Researcher: The target is a DUF2799 domain-containing protein from Gammaproteobacteria.

Target sequence: MKRIFFLLTIFIIAGCASQNDFPDSANTQAWQVYGQERAEKGFVEHTKQDLIKQSGLGTLNDEAIKAYRQGYLIGQKQYCSQNASWLGSTGQAYRGICDNIDPFFRQDYMSGVQSHADSL

Starting binder: HHHLNRKEKRAIEAPLLKEKNSLQKIKRDLEERAEELAVLLEKVEDIDEELADEIEFTILTLIEEITIIAGQIHIIDQKIDKIVNSN

Computed backbone of the complex, before any changes:
């Protein structure tokens, strides 16, 4: 029973490591790059507790969290400057990260989704 | 009945977005405090029942405030949606 629990934990960690390759907690610049790349891919910002839990570090210093949030803002502005209707027309997902920056992004995205459906 | 162009709509929505973003920042801070207290509660609940009760009460109070703020954000979202989708 505990062997099965340990095996499941090992498989989860191995899979998460390939997808959740978090920076070293002491490397502030790496956290800023990580945050920026996450937002550029259109993913929702990690919460503080989500960062701590998923990183496996037990604690994460405030400098790294601040750097992550600053990087995320930079990437978010970049992501929200793209053509939203193109994003929808190519069938890509929109996770809502521009709703608080430019609510028209979602409207334009939805128009692109409709164009994609019409072209199929 | 007056039709607004996108520039006029953005001008009306801008203060709503500012208010929403301010409320979301406050809500984020309260959520982080509640999560930190939940971690502490887990550590002390089998050690000090009186402290655990006080921590639980504080978390419930934070959740009430978070819920109020979420309702305020929802109302702002409805106003923004009406502006963005009006024709």
């Amino acid at each position: 029973m505990k062997r099965i629990f340990f095996l499941l934990t090992i498989f989860i960690i191995a899979g998460c490591a390939s997808q959740n390759d978090f920076p070293d907690s002491a490397n502030t610049q790496a956290w800023q790059v990580y945050g920026q790349e996450r937002a550029e891919k259109g993913f929702v910002e990690h919460t503080k507790q989500d960062l701590i839990k998923q990183s496996g570090l037990g604690t994460l210093n405030d400098e790294a969290i601040k750097a992550y949030r600053q990087g995320y803002l930079i990437g978010q502005k970049q992501y929200c400057s793209q053509n939203a209707s193109w994003l929808g027309s190519t069938g890509q997902a929109y996770r809502g990260i521009c709703d608080n920056i430019d609510p028209f992004f979602r409207q334009d995205y939805m128009s692109g989704v409709q164009s994609h459906a019409d072209s199929l | 009945h007056h039709h607004l162009n996108r520039k006029e709509k953005r001008a009306i929505e801008a203060p709503l977005l500012k208010e929403k973003n301010s409320l979301q920042k406050i809500k984020r801070d309260l959520e982080e405090r509640a999560e930190e207290l939940a971690v502490l509660l887990e550590k002390v609940e089998d050690i000090d029942e009186e402290l655990a009760d006080e921590i639980e009460f504080t978390i419930l109070t934070l959740i009430e405030e978070i819920t109020i703020i979420a309702g305020q954000i929802h109302i702002i979202d409805q106003k923004i949606d009406k502006i963005v989708n009006s024709n």

Modeller: None of these binders has been made or assayed, so every structure and outcome is a prediction.

Researcher: Binder Arg6 lies against target Phe104, hydrogen-bonds to Gln107 and pairs with Asp108, while binder Asn21 hydrogen-bonds to the target's Asn100 backbone. What does Arg6Ser+Asn21Gln do?

Modeller: It is strongly disfavored by the calculation, leaving the starting binder as the current lead. No reliable binding arrangement emerges. Serine probably cannot reach arginine's partners, but either change could be responsible.

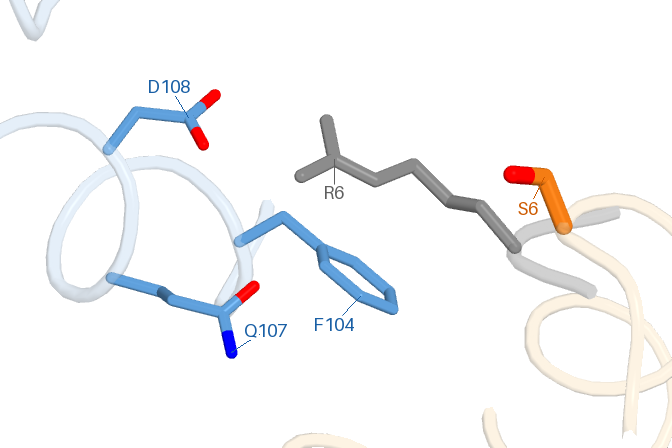
Arg6Ser beside target Phe104, Gln107 and Asp108, with the old side chain gray, the new one orange and target residues blue. Here and below, any dashes link polar atoms that lie close in one sampled model; the text goes by what most predictions agree on, which may be fewer bonds.

Researcher: Binder Glu32 touches target Lys48 and forms a salt bridge with Arg69, and binder Glu35 touches target Gln49. What about Glu32Asp+Glu35Phe?

Modeller: The modelled interaction gets stronger, and this mutant becomes the current lead. Asp32 keeps both partners, while Phe35 meets target Ile52 as well as Gln49. The added hydrophobic contact may help, though the two changes are not separated here.

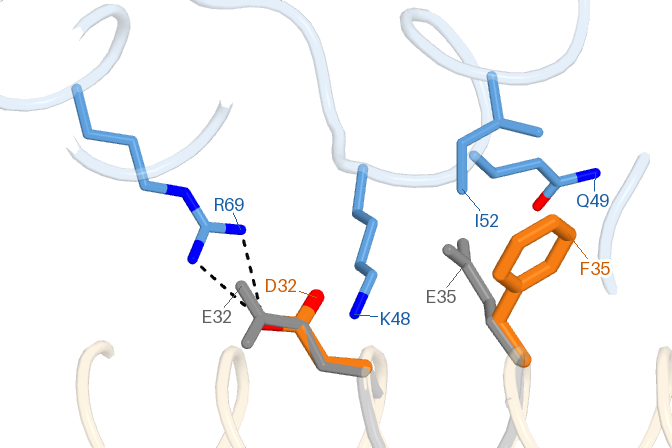
Glu32Asp+Glu35Phe with target Lys48, Gln49, Ile52 and Arg69.

Researcher: Binder Arg28 pairs with target Glu45 and rests against the like-charged Arg69, while binder Glu36 pairs with target Lys48. How does Arg28Tyr+Glu36Tyr fare?

Modeller: It is predicted to destabilize the complex greatly, and the binder's placement becomes uncertain. Neutral tyrosines can form neither salt bridge, which is a plausible cause.

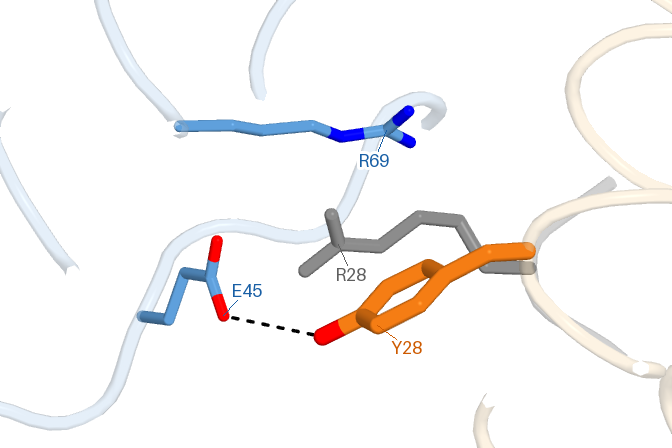
Arg28Tyr with target Glu45 and Arg69.

Researcher: And Arg28Ala alone, at that site beside target Glu45 and Arg69?

Modeller: The modelled interaction gets much weaker, with no dependable structure. Removing this arginine is enough, probably because alanine supplies neither its charge nor its reach.

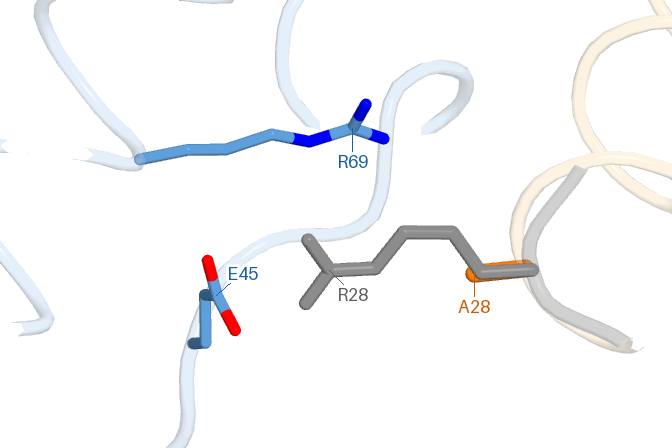
Arg28Ala near target Glu45 and Arg69.

Researcher: Arg28Glu reverses the charge facing those same target residues. What follows?

Modeller: The calculation heavily disfavors it and cannot place the binder with confidence. An acid might suit target Arg69 but would repel target Glu45, suggesting that the Glu45 pairing matters more.

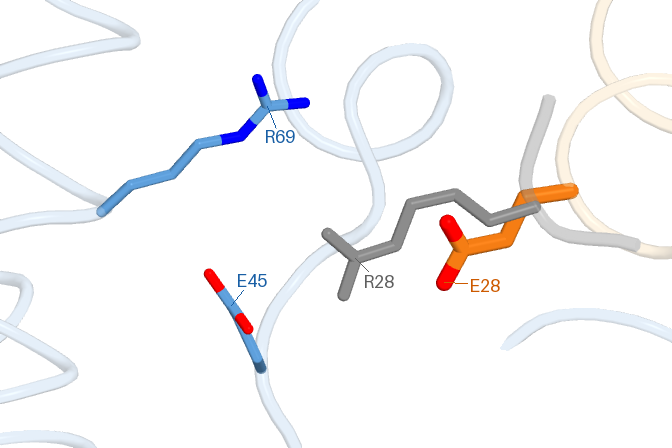
Arg28Glu beside target Glu45 and Arg69.

Researcher: Binder Arg10 forms a salt bridge with target Asp102 and leans on Phe104. What happens with Arg10Gln?

Modeller: A large destabilization is predicted, and the new contacts are unclear. Glutamine is polar but shorter and uncharged, so the lost attraction to target Asp102 is a likely cost.

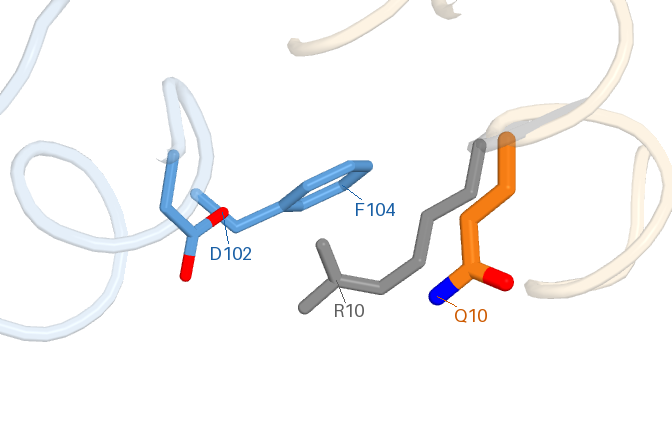
Arg10Gln with target Asp102 and Phe104.

Researcher: What about Arg6Lys, where the arginine meets target Phe104, Gln107 and Asp108?

Modeller: It is strongly disfavored by the calculation, with no trustworthy binding geometry. Positive charge alone seems insufficient. Arginine's flat guanidinium group can lie against a ring while donating several hydrogen bonds, which lysine imitates poorly.

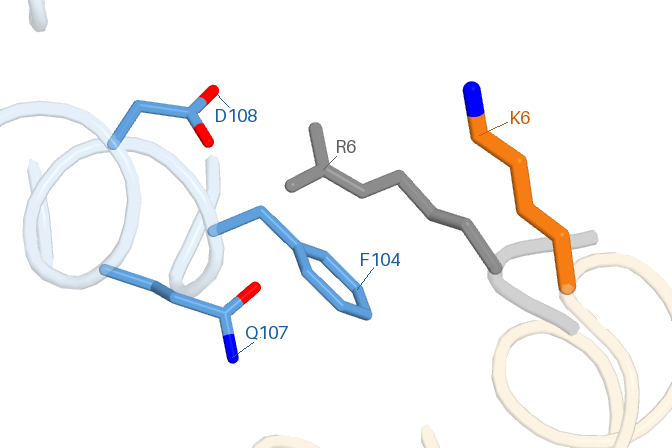
Arg6Lys among target Phe104, Gln107 and Asp108.

Researcher: Binder Glu36 pairs with target Lys48. How does Glu36Asp compare?

Modeller: It is predicted to stabilize the complex and joins the current lead. Asp36 retains the salt bridge. Elsewhere, binder Glu13 gains contact with target Phe104, and binder Gln24 loses its hydrogen bond to target Asn100. The shorter acid may let the helix settle differently, but the contacts offer no clear explanation.

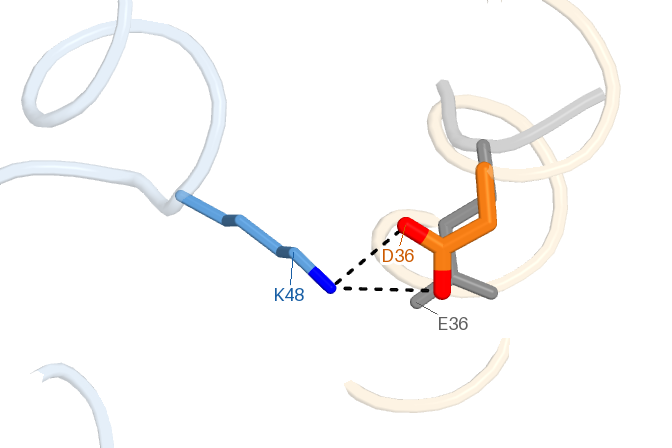
Glu36Asp beside target Lys48.

Researcher: Binder Leu17 sits against target Asn100 and Pro103. What does Leu17Glu do?

Modeller: The modelled interaction gets far weaker, and no convincing arrangement remains. Glutamate probably covers the proline poorly, and it brings negative charge near target Asp99 and Asp102.

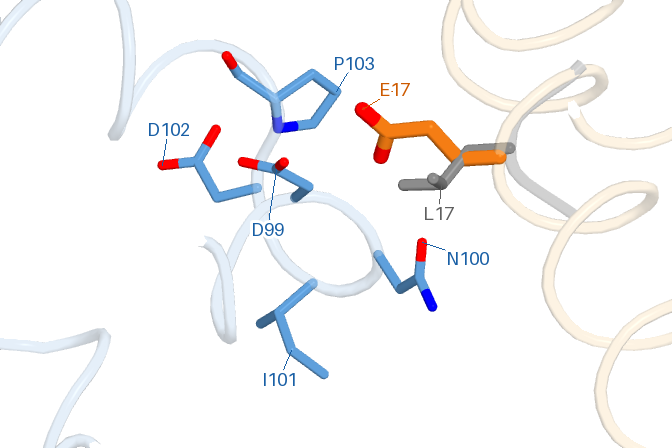
Leu17Glu with the target stretch from Asp99 to Pro103.

Researcher: In the current lead, Phe35 touches target Lys48, Gln49 and Ile52. And Phe35Asp?

Modeller: That mutant is disfavored by the calculation. Asp35 still touches target Gln49 and adds a hydrogen bond to its backbone, but loses Lys48 and Ile52. The new bond apparently does not repay the loss of the ring's broad contact.

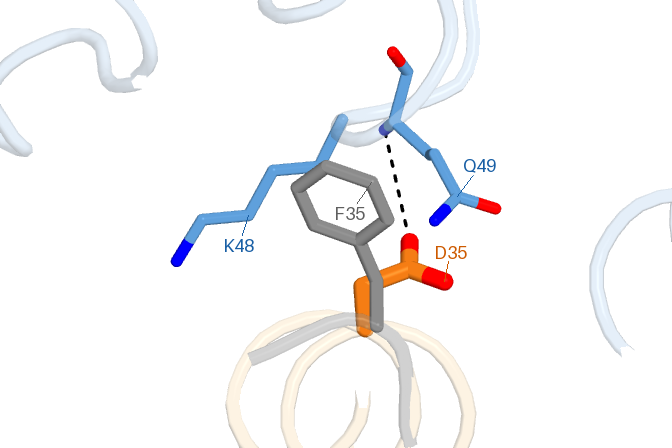
Phe35Asp near target Lys48 and Gln49.

Researcher: Binder Gln24 now only grazes target Asn100. What comes of Gln24Leu?

Modeller: It is favored by the calculation and is carried into the current lead. Leu24 nestles against target Asn100. The binder's own Glu45 gains a hydrogen bond to the backbone of target Met1, while binder Lys20 loses its hydrogen bond to target Asn100. Leucine may help because it is easier to bury than an unpaired amide.

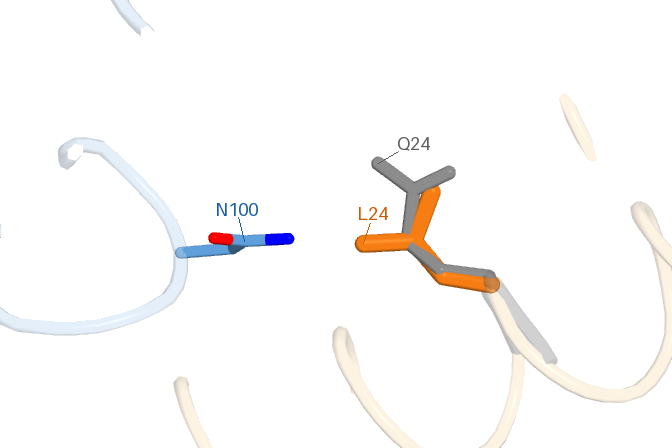
Gln24Leu beside target Asn100.

Researcher: Binder Arg10 engages target Asp102 and Phe104, and binder Phe35 covers target Lys48, Gln49 and Ile52. What about Arg10Tyr+Phe35Gly?

Modeller: The pair is predicted to destabilize the complex severely, leaving its structure in doubt. Tyrosine removes a charge, while glycine removes the ring and tends to loosen helices. Either or both could be at fault.

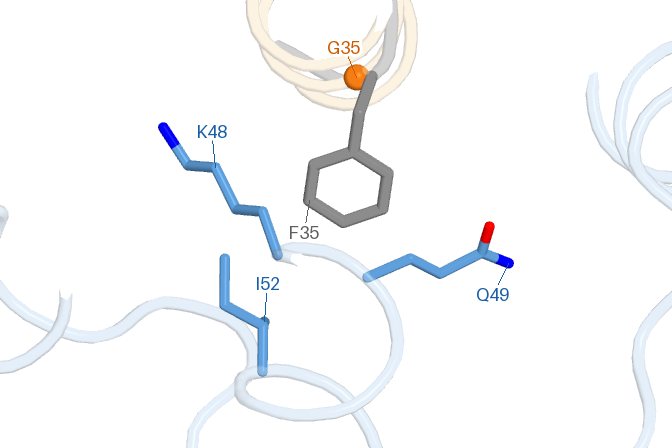
Phe35Gly with target Lys48, Gln49 and Ile52.

Researcher: Binder Arg6 contacts target Phe104, Gln107 and Asp108, while binder Asp32 touches target Lys48 and pairs with Arg69. How does Arg6His+Asp32Trp fare?

Modeller: The modelled interaction weakens sharply, and its contacts cannot be read reliably. Histidine is short and mostly neutral, and tryptophan is bulky and uncharged, so two salt bridges probably disappear. Their separate effects are unknown.

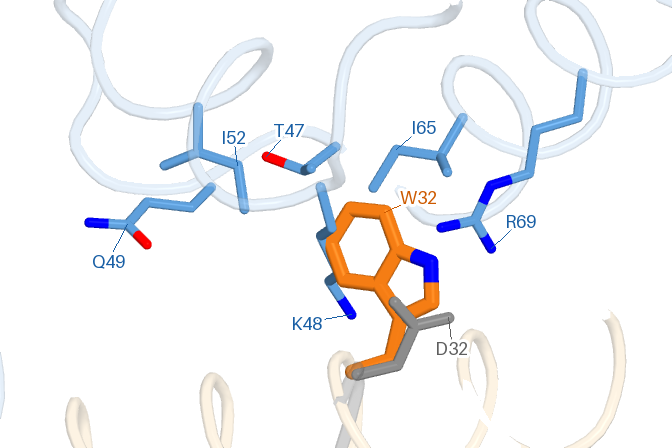
Asp32Trp among target Lys48, Gln49, Ile52, Ile65 and Arg69.

Researcher: Binder Arg28 still pairs with target Glu45 beside Arg69. What does Arg28Glu do now that the binder carries Asp36 and Leu24?

Modeller: Again the calculation strongly disfavors it and gives no credible placement. Those changes apparently cannot offset putting an acid opposite target Glu45.

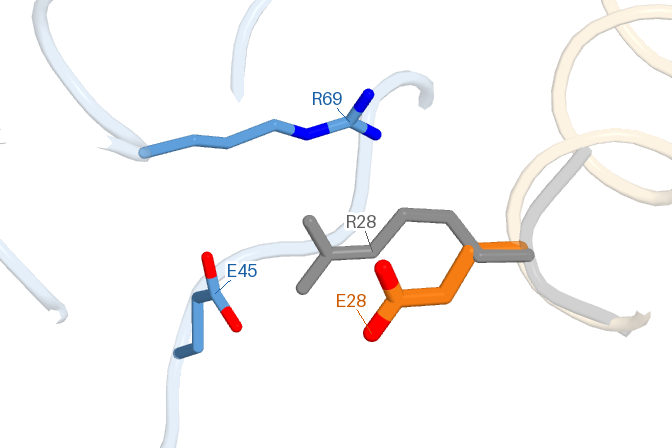
Arg28Glu with target Glu45 and Arg69.

Researcher: Binder Lys20 just brushes target Asp99 and Asn100. And Lys20His?

Modeller: The modelled interaction gets much weaker, without a settled geometry. Such light contacts do not explain so large an effect, although longer-range attraction between lysine and target Asp99 may contribute.

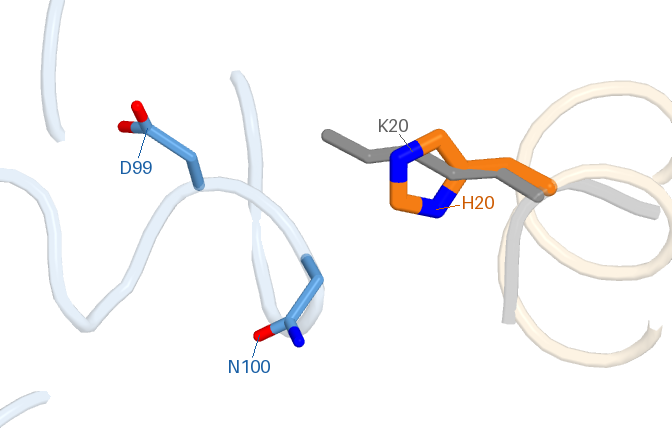
Lys20His near target Asp99 and Asn100.

Researcher: Binder Lys9 lies against target Phe104. What happens with Lys9Ile?

Modeller: It is predicted to destabilize the complex greatly, and the binder's position is unresolved. Branched isoleucine may not reach the ring as flexible lysine does, and it removes a positive charge near an acidic part of the target.

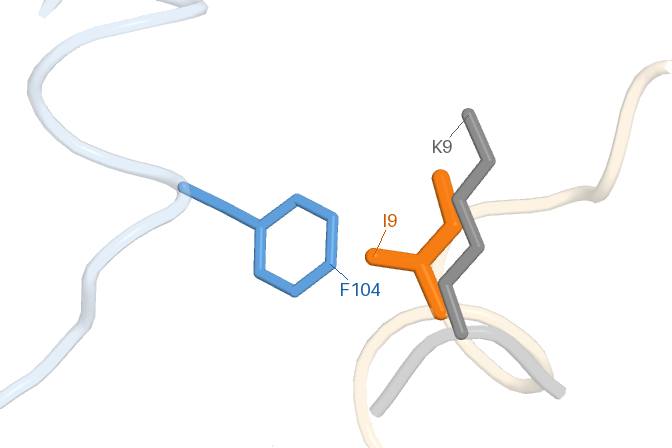
Lys9Ile beside target Phe104.

Researcher: Which design comes out best overall?

Modeller: The one carrying Gln24Leu+Glu32Asp+Glu35Phe+Glu36Asp. The calculation favors it by a wide margin over the start, and its interface is predicted with confidence.

Final binder: HHHLNRKEKRAIEAPLLKEKNSLLKIKRDLEDRAFDLAVLLEKVEDIDEELADEIEFTILTLIEEITIIAGQIHIIDQKIDKIVNSN

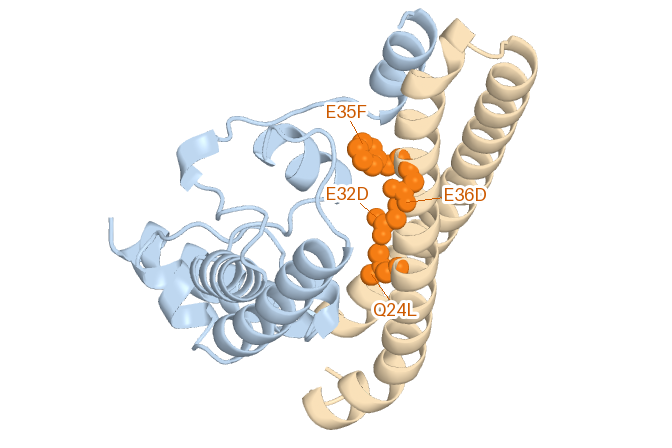
The whole final complex, with the target pale blue, the binder pale orange and side chains that differ from the start as orange spheres.

Researcher: What does this target want from a binder?

Modeller: Along the binder's first helix, the predictions favor long, positively charged side chains facing the target's acidic stretch from Asp99 to Asp108. Binder Arg6 and Arg10 pair with target Asp108 and Asp102 respectively, and join binder Lys9 around target Phe104. Lysine is also preferred to histidine at binder position 20. Leucines at binder positions 17 and 24 cover the target's Asn100 and Pro103 patch.

Farther along, the predictions favor binder Arg28 opposite target Glu45, and a ring at binder position 35 against target Lys48, Gln49 and Ile52. Aspartates at binder positions 32 and 36 pair with target Arg69 and Lys48 respectively, though only at 36 is the benefit of the shorter acid isolated.

The binder's second helix adds contacts that no mutant probes. Its Asp53 and Glu56 pair with target Arg3, its Ile59 and Ile63 meet target Leu7 and Ile10, and its Ile80 and Val84 touch target Pro103.

On the binder, the predictions argue against replacing Arg6, Arg10 or Arg28, even with lysine in the case of Arg6. They also disfavor isoleucine at position 9 and acids at 17, 28 or 35.